# Nanobody design against a NUDIX hydrolase

Target, a NUDIX hydrolase from Candidatus Woesebacteria: MDFYDLPKGKALLVSQKALIKKQSRLLVLKNTTDNPQWELPGGLLEMGEDMESGLKREVKEETGIEISVEKLVATWDYWLESFRFKDNKVLDVRVIGLAYFCSKTGGKIKLSHEHSQYKWTTKRELLNLNLALNSKIAIKAYINNKF

Starting nanobody, numbered sequentially along its chain: QVQLQESGGGLVQAGGSLRLSCAASGNNFSTNSFGWYRQAPGKERELVASITSRGRTNYADSVKGRFTISRDNAKNTVYLQMNSLKPEDTAVYYCAAIKYVPFGPSSGDGYELIYWGQGTQVTVSS

Co-folded model of the target and the binder:
Amino acid sequence: MDFYDLPKGKALLVSQKALIKKQSRLLVLKNTTDNPQWELPGGLLEMGEDMESGLKREVKEETGIEISVEKLVATWDYWLESFRFKDNKVLDVRVIGLAYFCSKTGGKIKLSHEHSQYKWTTKRELLNLNLALNSKIAIKAYINNKF
Amino acid sequence: QVQLQESGGGLVQAGGSLRLSCAASGNNFSTNSFGWYRQAPGKERELVASITSRGRTNYADSVKGRFTISRDNAKNTVYLQMNSLKPEDTAVYYCAAIKYVPFGPSSGDGYELIYWGQGTQVTVSS
Repeated sequence: MDFYDLPKGKALLVSQKALIKKQSRLLVLKNTTDNPQWELPGGLLEMGEDMESGLKREVKEETGIEISVEKLVATWDYWLESFRFKDNKVLDVRVIGLAYFCSKTGGKIKLSHEHSQYKWTTKRELLNLNLALNSKIAIKAYINNKF
Repeated sequence: QVQLQESGGGLVQAGGSLRLSCAASGNNFSTNSFGWYRQAPGKERELVASITSRGRTNYADSVKGRFTISRDNAKNTVYLQMNSLKPEDTAVYYCAAIKYVPFGPSSGDGYELIYWGQGTQVTVSS
């Protein structure tokens, strides 16, 4: 197998999540989709970005705030097999998830059109939220680990 | 959109075996992931086993080595073979079709849509 030959019909995605702390609270955002759920700020890493710059970009786009990216605190992975994209392309998708502790360093929260609400919520309240998939994994890892 | 009908439940003695079947109707069986969930009285519904479109499986710790999930794409059917049954396996068992829906093309997050069957009772006597 050639080093640069990628499997046909496959994709690798890196999803990054920011655990933005304010005292004992974390920032969560409510998406505006047809089935709205709460999620951590973040998004997909782009090929031209380093990991820290990509996470800062996503947080800035979604919330208007600036962050320092401090510590990688959780990783996970899974497959989305036979995933149908909006253009009807079907791929097997490998997802790598990464979560970082972050601190707010500037800006005021101004949500993009992708989110309708935000809140600073406690660990206890996080367990009761309807959380999106990668955000739930990251938050469970945060709650279950000593940091 | 997706309709799921479970069968194969019933009463069995501890140590016995049952095979649950889940007939799926609707399009795209071969591209869906499926799961078996169970709910005992007074408890939350829990995932027992799942299988992806490519046949990758995952199991709850409580059933590993005893239960086997499988799928037959030609028959649009998902199975749960349950061996070495215990009284604590007593529950209503639900077949589920599982679909991931991303929030957007660059979001990196989303949610699972779960389509439920009606359930089938499994009772394991001691």

All structures and outcomes here are computed predictions, untested by experiment.

1. How does Lys99Glu/Leu113Thr compare with the starting nanobody, the first template? Result: The calculation disfavors it. Neither CDR3 residue had a steady target contact, yet the candidate cannot be placed reliably. Contacts do not explain the loss.

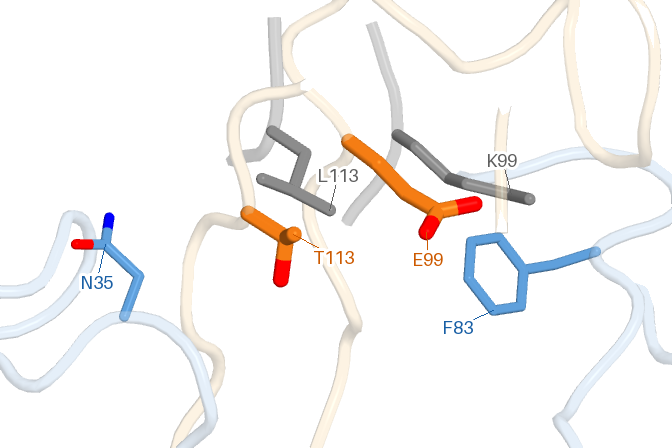
Lys99Glu/Leu113Thr with target Asn35 and Phe83; close-ups show old side chains in gray, new ones in orange and target residues in blue. These views use one predicted model apiece and draw its polar contacts as dashes; only those that persist from model to model count as bonds in the text.

2. What does Thr52Asn do in CDR2? Result: It is strongly disfavored. Threonine both hydrogen-bonds to and packs against target Glu81, whereas asparagine leaves the binding position uncertain. Both are polar, so threonine's compact, branched shape may be what fits.

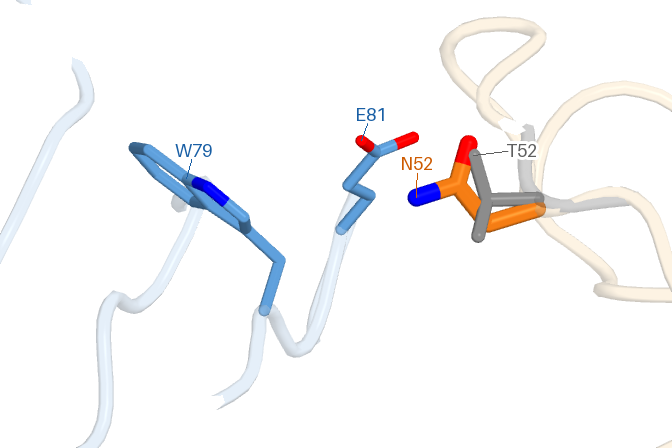
Thr52Asn overlaid on the template's pose, with target Trp79 and Glu81.

3. How does Pro102Gln fare in CDR3? Result: The calculation has no real preference, and the template stays. Proline rested on target Phe83. Glutamine adds packing on Phe85 and Lys86 and hydrogen bonds to the Arg84 and Lys86 backbones. Binder Gly108 and Asp109 lose some contacts, perhaps offsetting the gain.

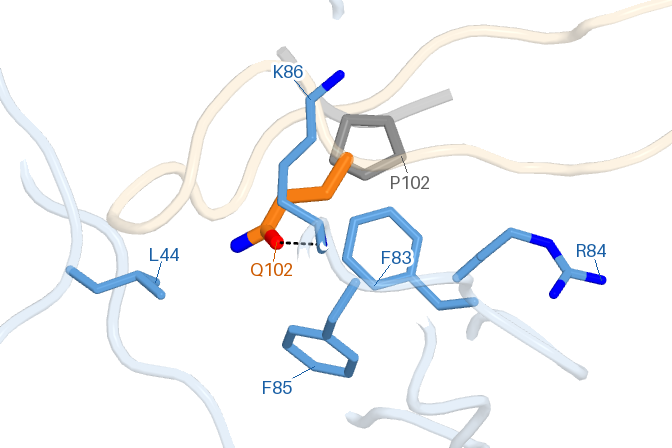
Pro102Gln with target Leu44 and Phe83 through Lys86.

4. What follows from Ser30His/Thr31Glu/Pro102Gln/Tyr111Arg? Result: This candidate is favored and becomes the template. In CDR1, His30 grazes target Ser82, while Glu31 keeps threonine's Ser82 contact and adds Val90 packing and a salt bridge to Arg84. Gln102 again engages target residues 83–86. Arg111 trades tyrosine's packing on target Asn35 and Gln37 for a salt bridge to Glu39. Complementary charges plausibly help, but the pose also shifts and no single swap can be credited.

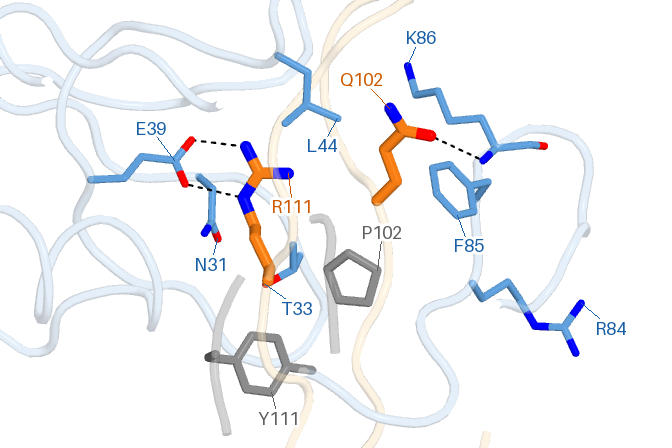
Pro102Gln and Tyr111Arg with target Thr33, Glu39 and Arg84 through Lys86.

5. What about Ser106Asp/Leu113Thr? Result: The calculation strongly disfavors the pair and finds no dependable pose. In the template, Ser106 hydrogen-bonds to target Glu46 and Leu113 lies against Thr33. Aspartate could repel Glu46, though the shorter side chain at 113 may also matter.

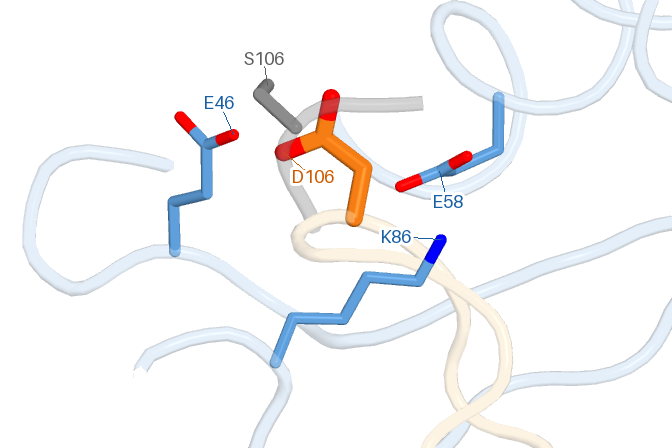
Ser106Asp with target Glu46, Glu58 and Lys86.

6. How is Ser53Tyr/Gly104Arg judged? Result: It is strongly disfavored, with no convincing placement. Ser53 had hydrogen-bonded to target Glu81 and Ser82, and the Gly104 backbone to Lys86. Both swaps put bulk where a small residue sat, so either might crowd the interface.

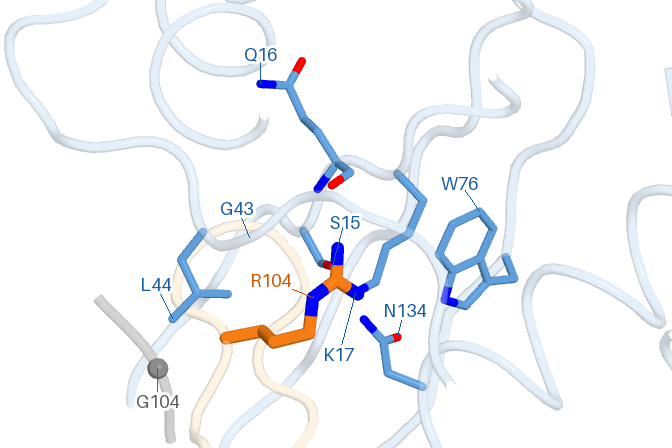
Gly104Arg overlaid on the template's pose, with target Ser15 through Lys17, Gly43 and Leu44.

7. What is the effect of Asn28Lys in CDR1? Result: The outcome is essentially unchanged, and the swap is not kept. Asparagine only brushed target Arg84. Lysine brings a like charge near it, apparently tolerable at this edge of the interface.

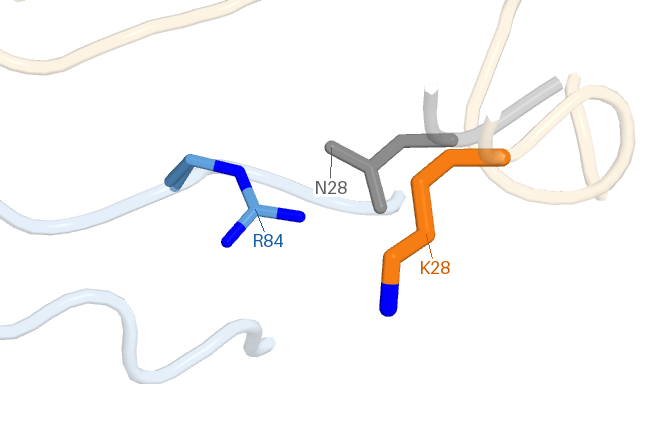
Asn28Lys with target Arg84.

8. Where does Gly104Lys/Asp109Ser lead? Result: The calculation weighs heavily against it. Lys104 forms salt bridges with target Glu61 and Glu114 but gives up glycine's backbone bond to Lys86. Ser109 loses aspartate's salt bridge to target Lys17 and hydrogen bonds to Ser15 and Asn134. The new charge pairs seem a poor exchange, although the two swaps cannot be separated.

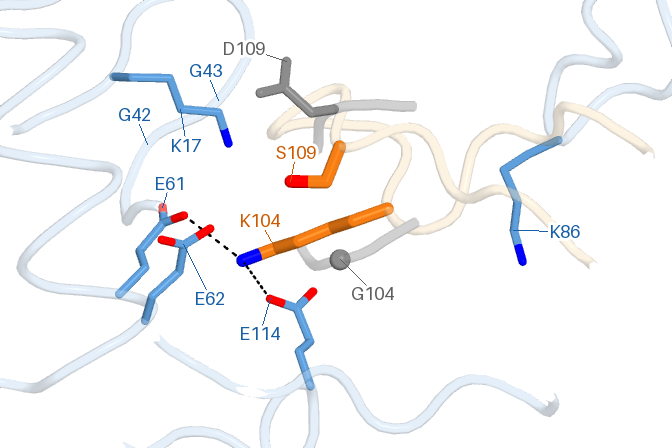
Gly104Lys/Asp109Ser with target Lys17, Glu61, Lys86 and Glu114.

9. How does Gln102Thr compare with the template? Result: It is disfavored. Threonine retains the packing and the backbone bond to target Arg84 but loses the hydrogen bond to the Lys86 backbone. Binder Gly104 and Pro105 also lose their bonds to Lys86, suggesting that glutamine's reach helps organize this loop.

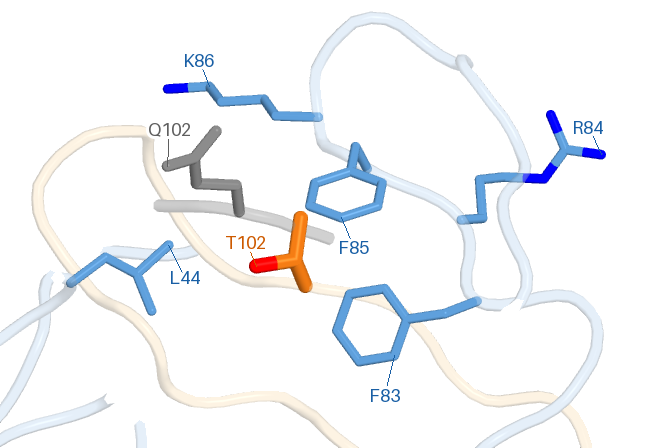
Gln102Thr with target Leu44 and Phe83 through Lys86.

10. What happens with Pro105Ser? Result: The calculation favors it, and Ser105 joins the template. Proline packed on target Glu114 and made a backbone hydrogen bond to Lys86. Serine's backbone bonds to Glu114 instead, possibly because it has the amide hydrogen that proline lacks. Binder Arg111 also gains packing on target Thr33, while Ser107 loses some contacts.

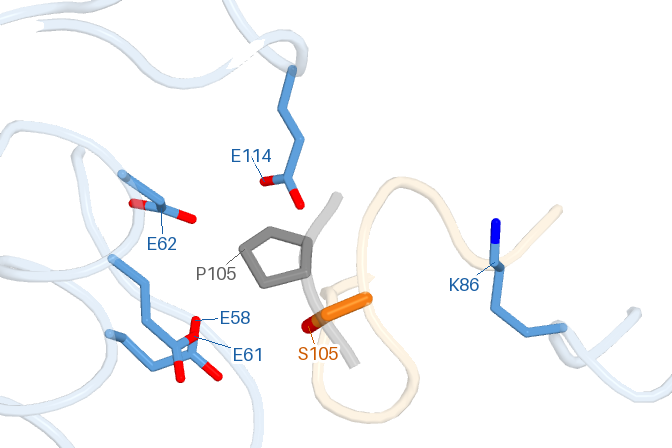
Pro105Ser with target Glu58, Glu61, Glu62, Lys86 and Glu114.

11. How does Phe103His/Ser105Arg perform? Result: It comes out about level, so the template stands. Arg105 keeps the backbone bond and adds salt bridges to target Glu58, Glu61, Glu62 and Glu114, though it nears the positive Arg57. His103 only skims target Thr32, Thr33 and Glu114, where phenylalanine packed. Gains and losses may cancel.

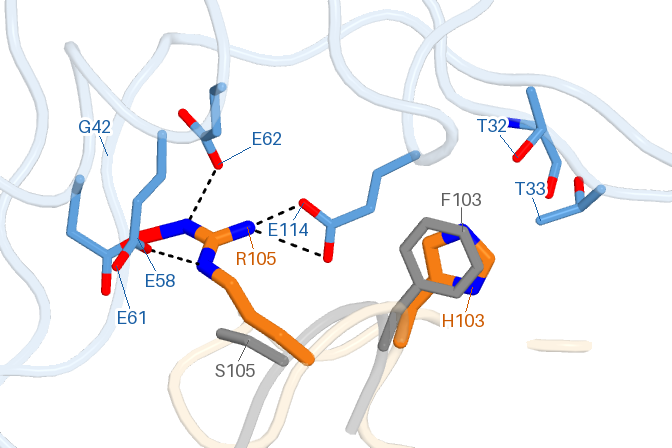
Phe103His/Ser105Arg with target Thr32, Thr33, Glu58, Glu61, Glu62 and Glu114.

12. What comes of Glu31Leu/Gln102Trp/Phe103Asn/Ser107Lys? Result: The combination is disfavored by the calculation. Leu31 packs on target Arg84 without the salt bridge. Trp102 reaches target Leu13 and Leu44 but leaves Lys86, and Asn103 exchanges aromatic packing for a hydrogen bond to Glu39. Lys107 pairs with target Glu46 and Glu61 but sits near Arg57 and loses serine's hydrogen bonds to Leu44, Arg57 and Glu58. Any of these trades could be responsible.

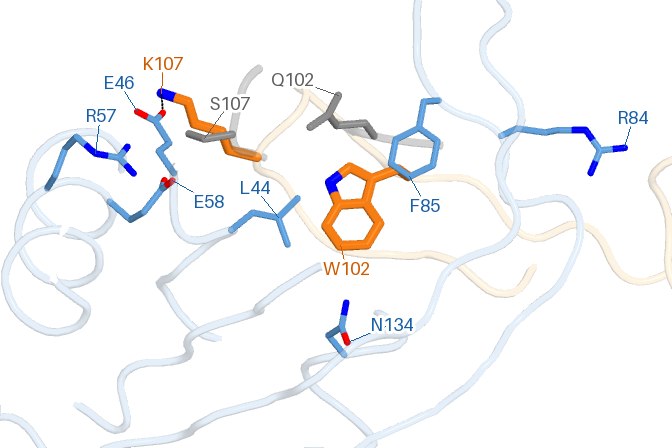
Gln102Trp and Ser107Lys with target Leu44, Glu46, Arg57, Glu58, Arg84 and Phe85.

13. What is the verdict on Arg54His/Gly110Pro? Result: It is favored, and both swaps enter the template. In CDR2, His54 keeps arginine's contacts with target Glu81 and replaces the Asp92 salt bridge with packing and a hydrogen bond. Gly110 scarcely met target Phe83, whereas proline packs against both Leu80 and Phe83. Its ring may suit this nonpolar patch and stiffen CDR3, but neither swap is tested alone.

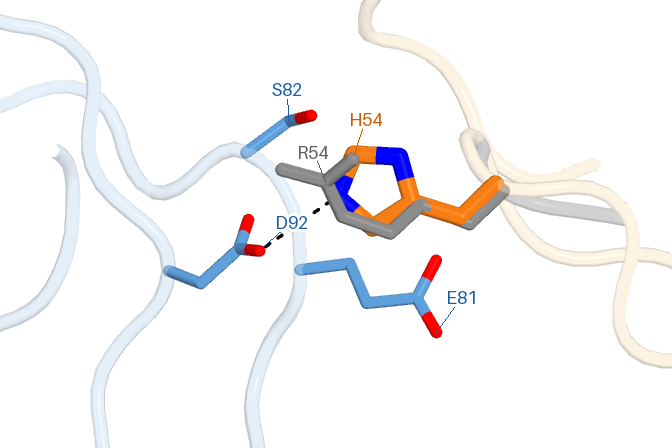
Arg54His with target Glu81, Ser82 and Asp92.

14. How does Gln102Thr fare on this template? Result: The calculation again disfavors it. This time threonine keeps the hydrogen bonds to target Arg84 and Lys86 but loses packing on Phe85 and Lys86. Across both candidates, it appears too short to do everything glutamine does.

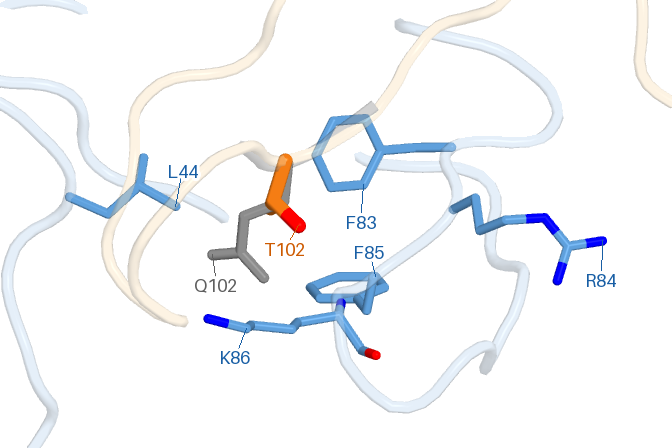
Gln102Thr with target Leu44 and Phe83 through Lys86.

15. What does Ser107Lys/Gly108Val produce? Result: It is strongly disfavored, and its position on the target is unresolved. Ser107 had hydrogen-bonded to target Leu44, Arg57 and Glu58, while Gly108 lightly touched Leu44. Lysine could disrupt that network, and valine could restrict a backbone that needs glycine's freedom.

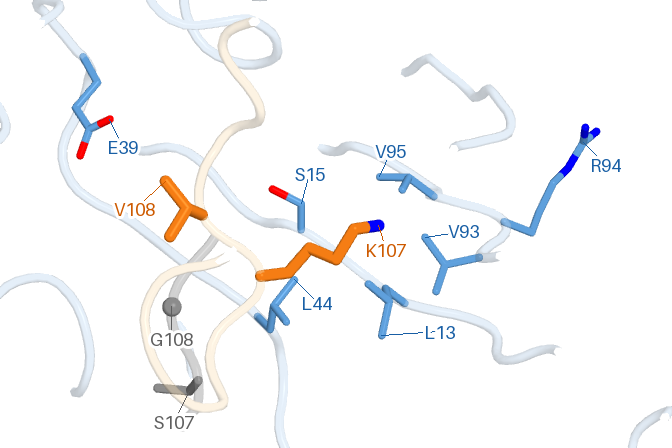
Ser107Lys/Gly108Val overlaid on the template's pose, with target Leu13, Ser15, Glu39 and Leu44.

The best design is candidate 13, carrying Ser30His/Thr31Glu/Arg54His/Pro102Gln/Pro105Ser/Gly110Pro/Tyr111Arg. The calculation favors it far above the start and models its interface with confidence.

Final sequence: QVQLQESGGGLVQAGGSLRLSCAASGNNFHENSFGWYRQAPGKERELVASITSHGRTNYADSVKGRFTISRDNAKNTVYLQMNSLKPEDTAVYYCAAIKYVQFGSSSGDPRELIYWGQGTQVTVSS

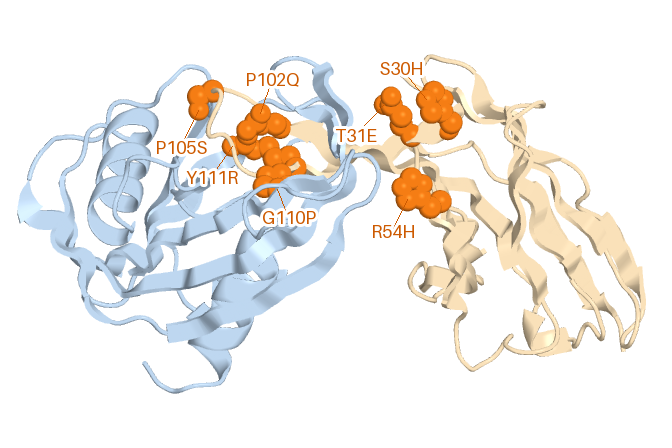
The final complex, with the target pale blue, the binder pale orange and side chains that differ from the start as orange spheres.

The predictions favor a binder that grips target residues 80–86. Binder Thr52, Ser53 and His54 offer hydrogen bonds to target Glu81, and Arg56 a positive charge. Binder Tyr100 and Pro110 set rings against target Leu80 and Phe83, while the long, polar Gln102 extends to Lys86. Opposite charges pair binder Glu31, Asp109 and Arg111 with target Arg84, Lys17 and Glu39, respectively. Elsewhere in CDR3, the preferred design has an aromatic at 103, serine in place of proline at 105, and small residues at 104 and 106–108.

The predictions discourage asparagine at binder position 52 and threonine at 102. Evidence from combined swaps also cautions against bulk at 53, 104, 107 or 108, acid at 99 or 106, threonine at 113 and removal of Asp109. Extra salt bridges bring no predicted gain in the candidates that sacrifice existing packing or hydrogen bonds to make them.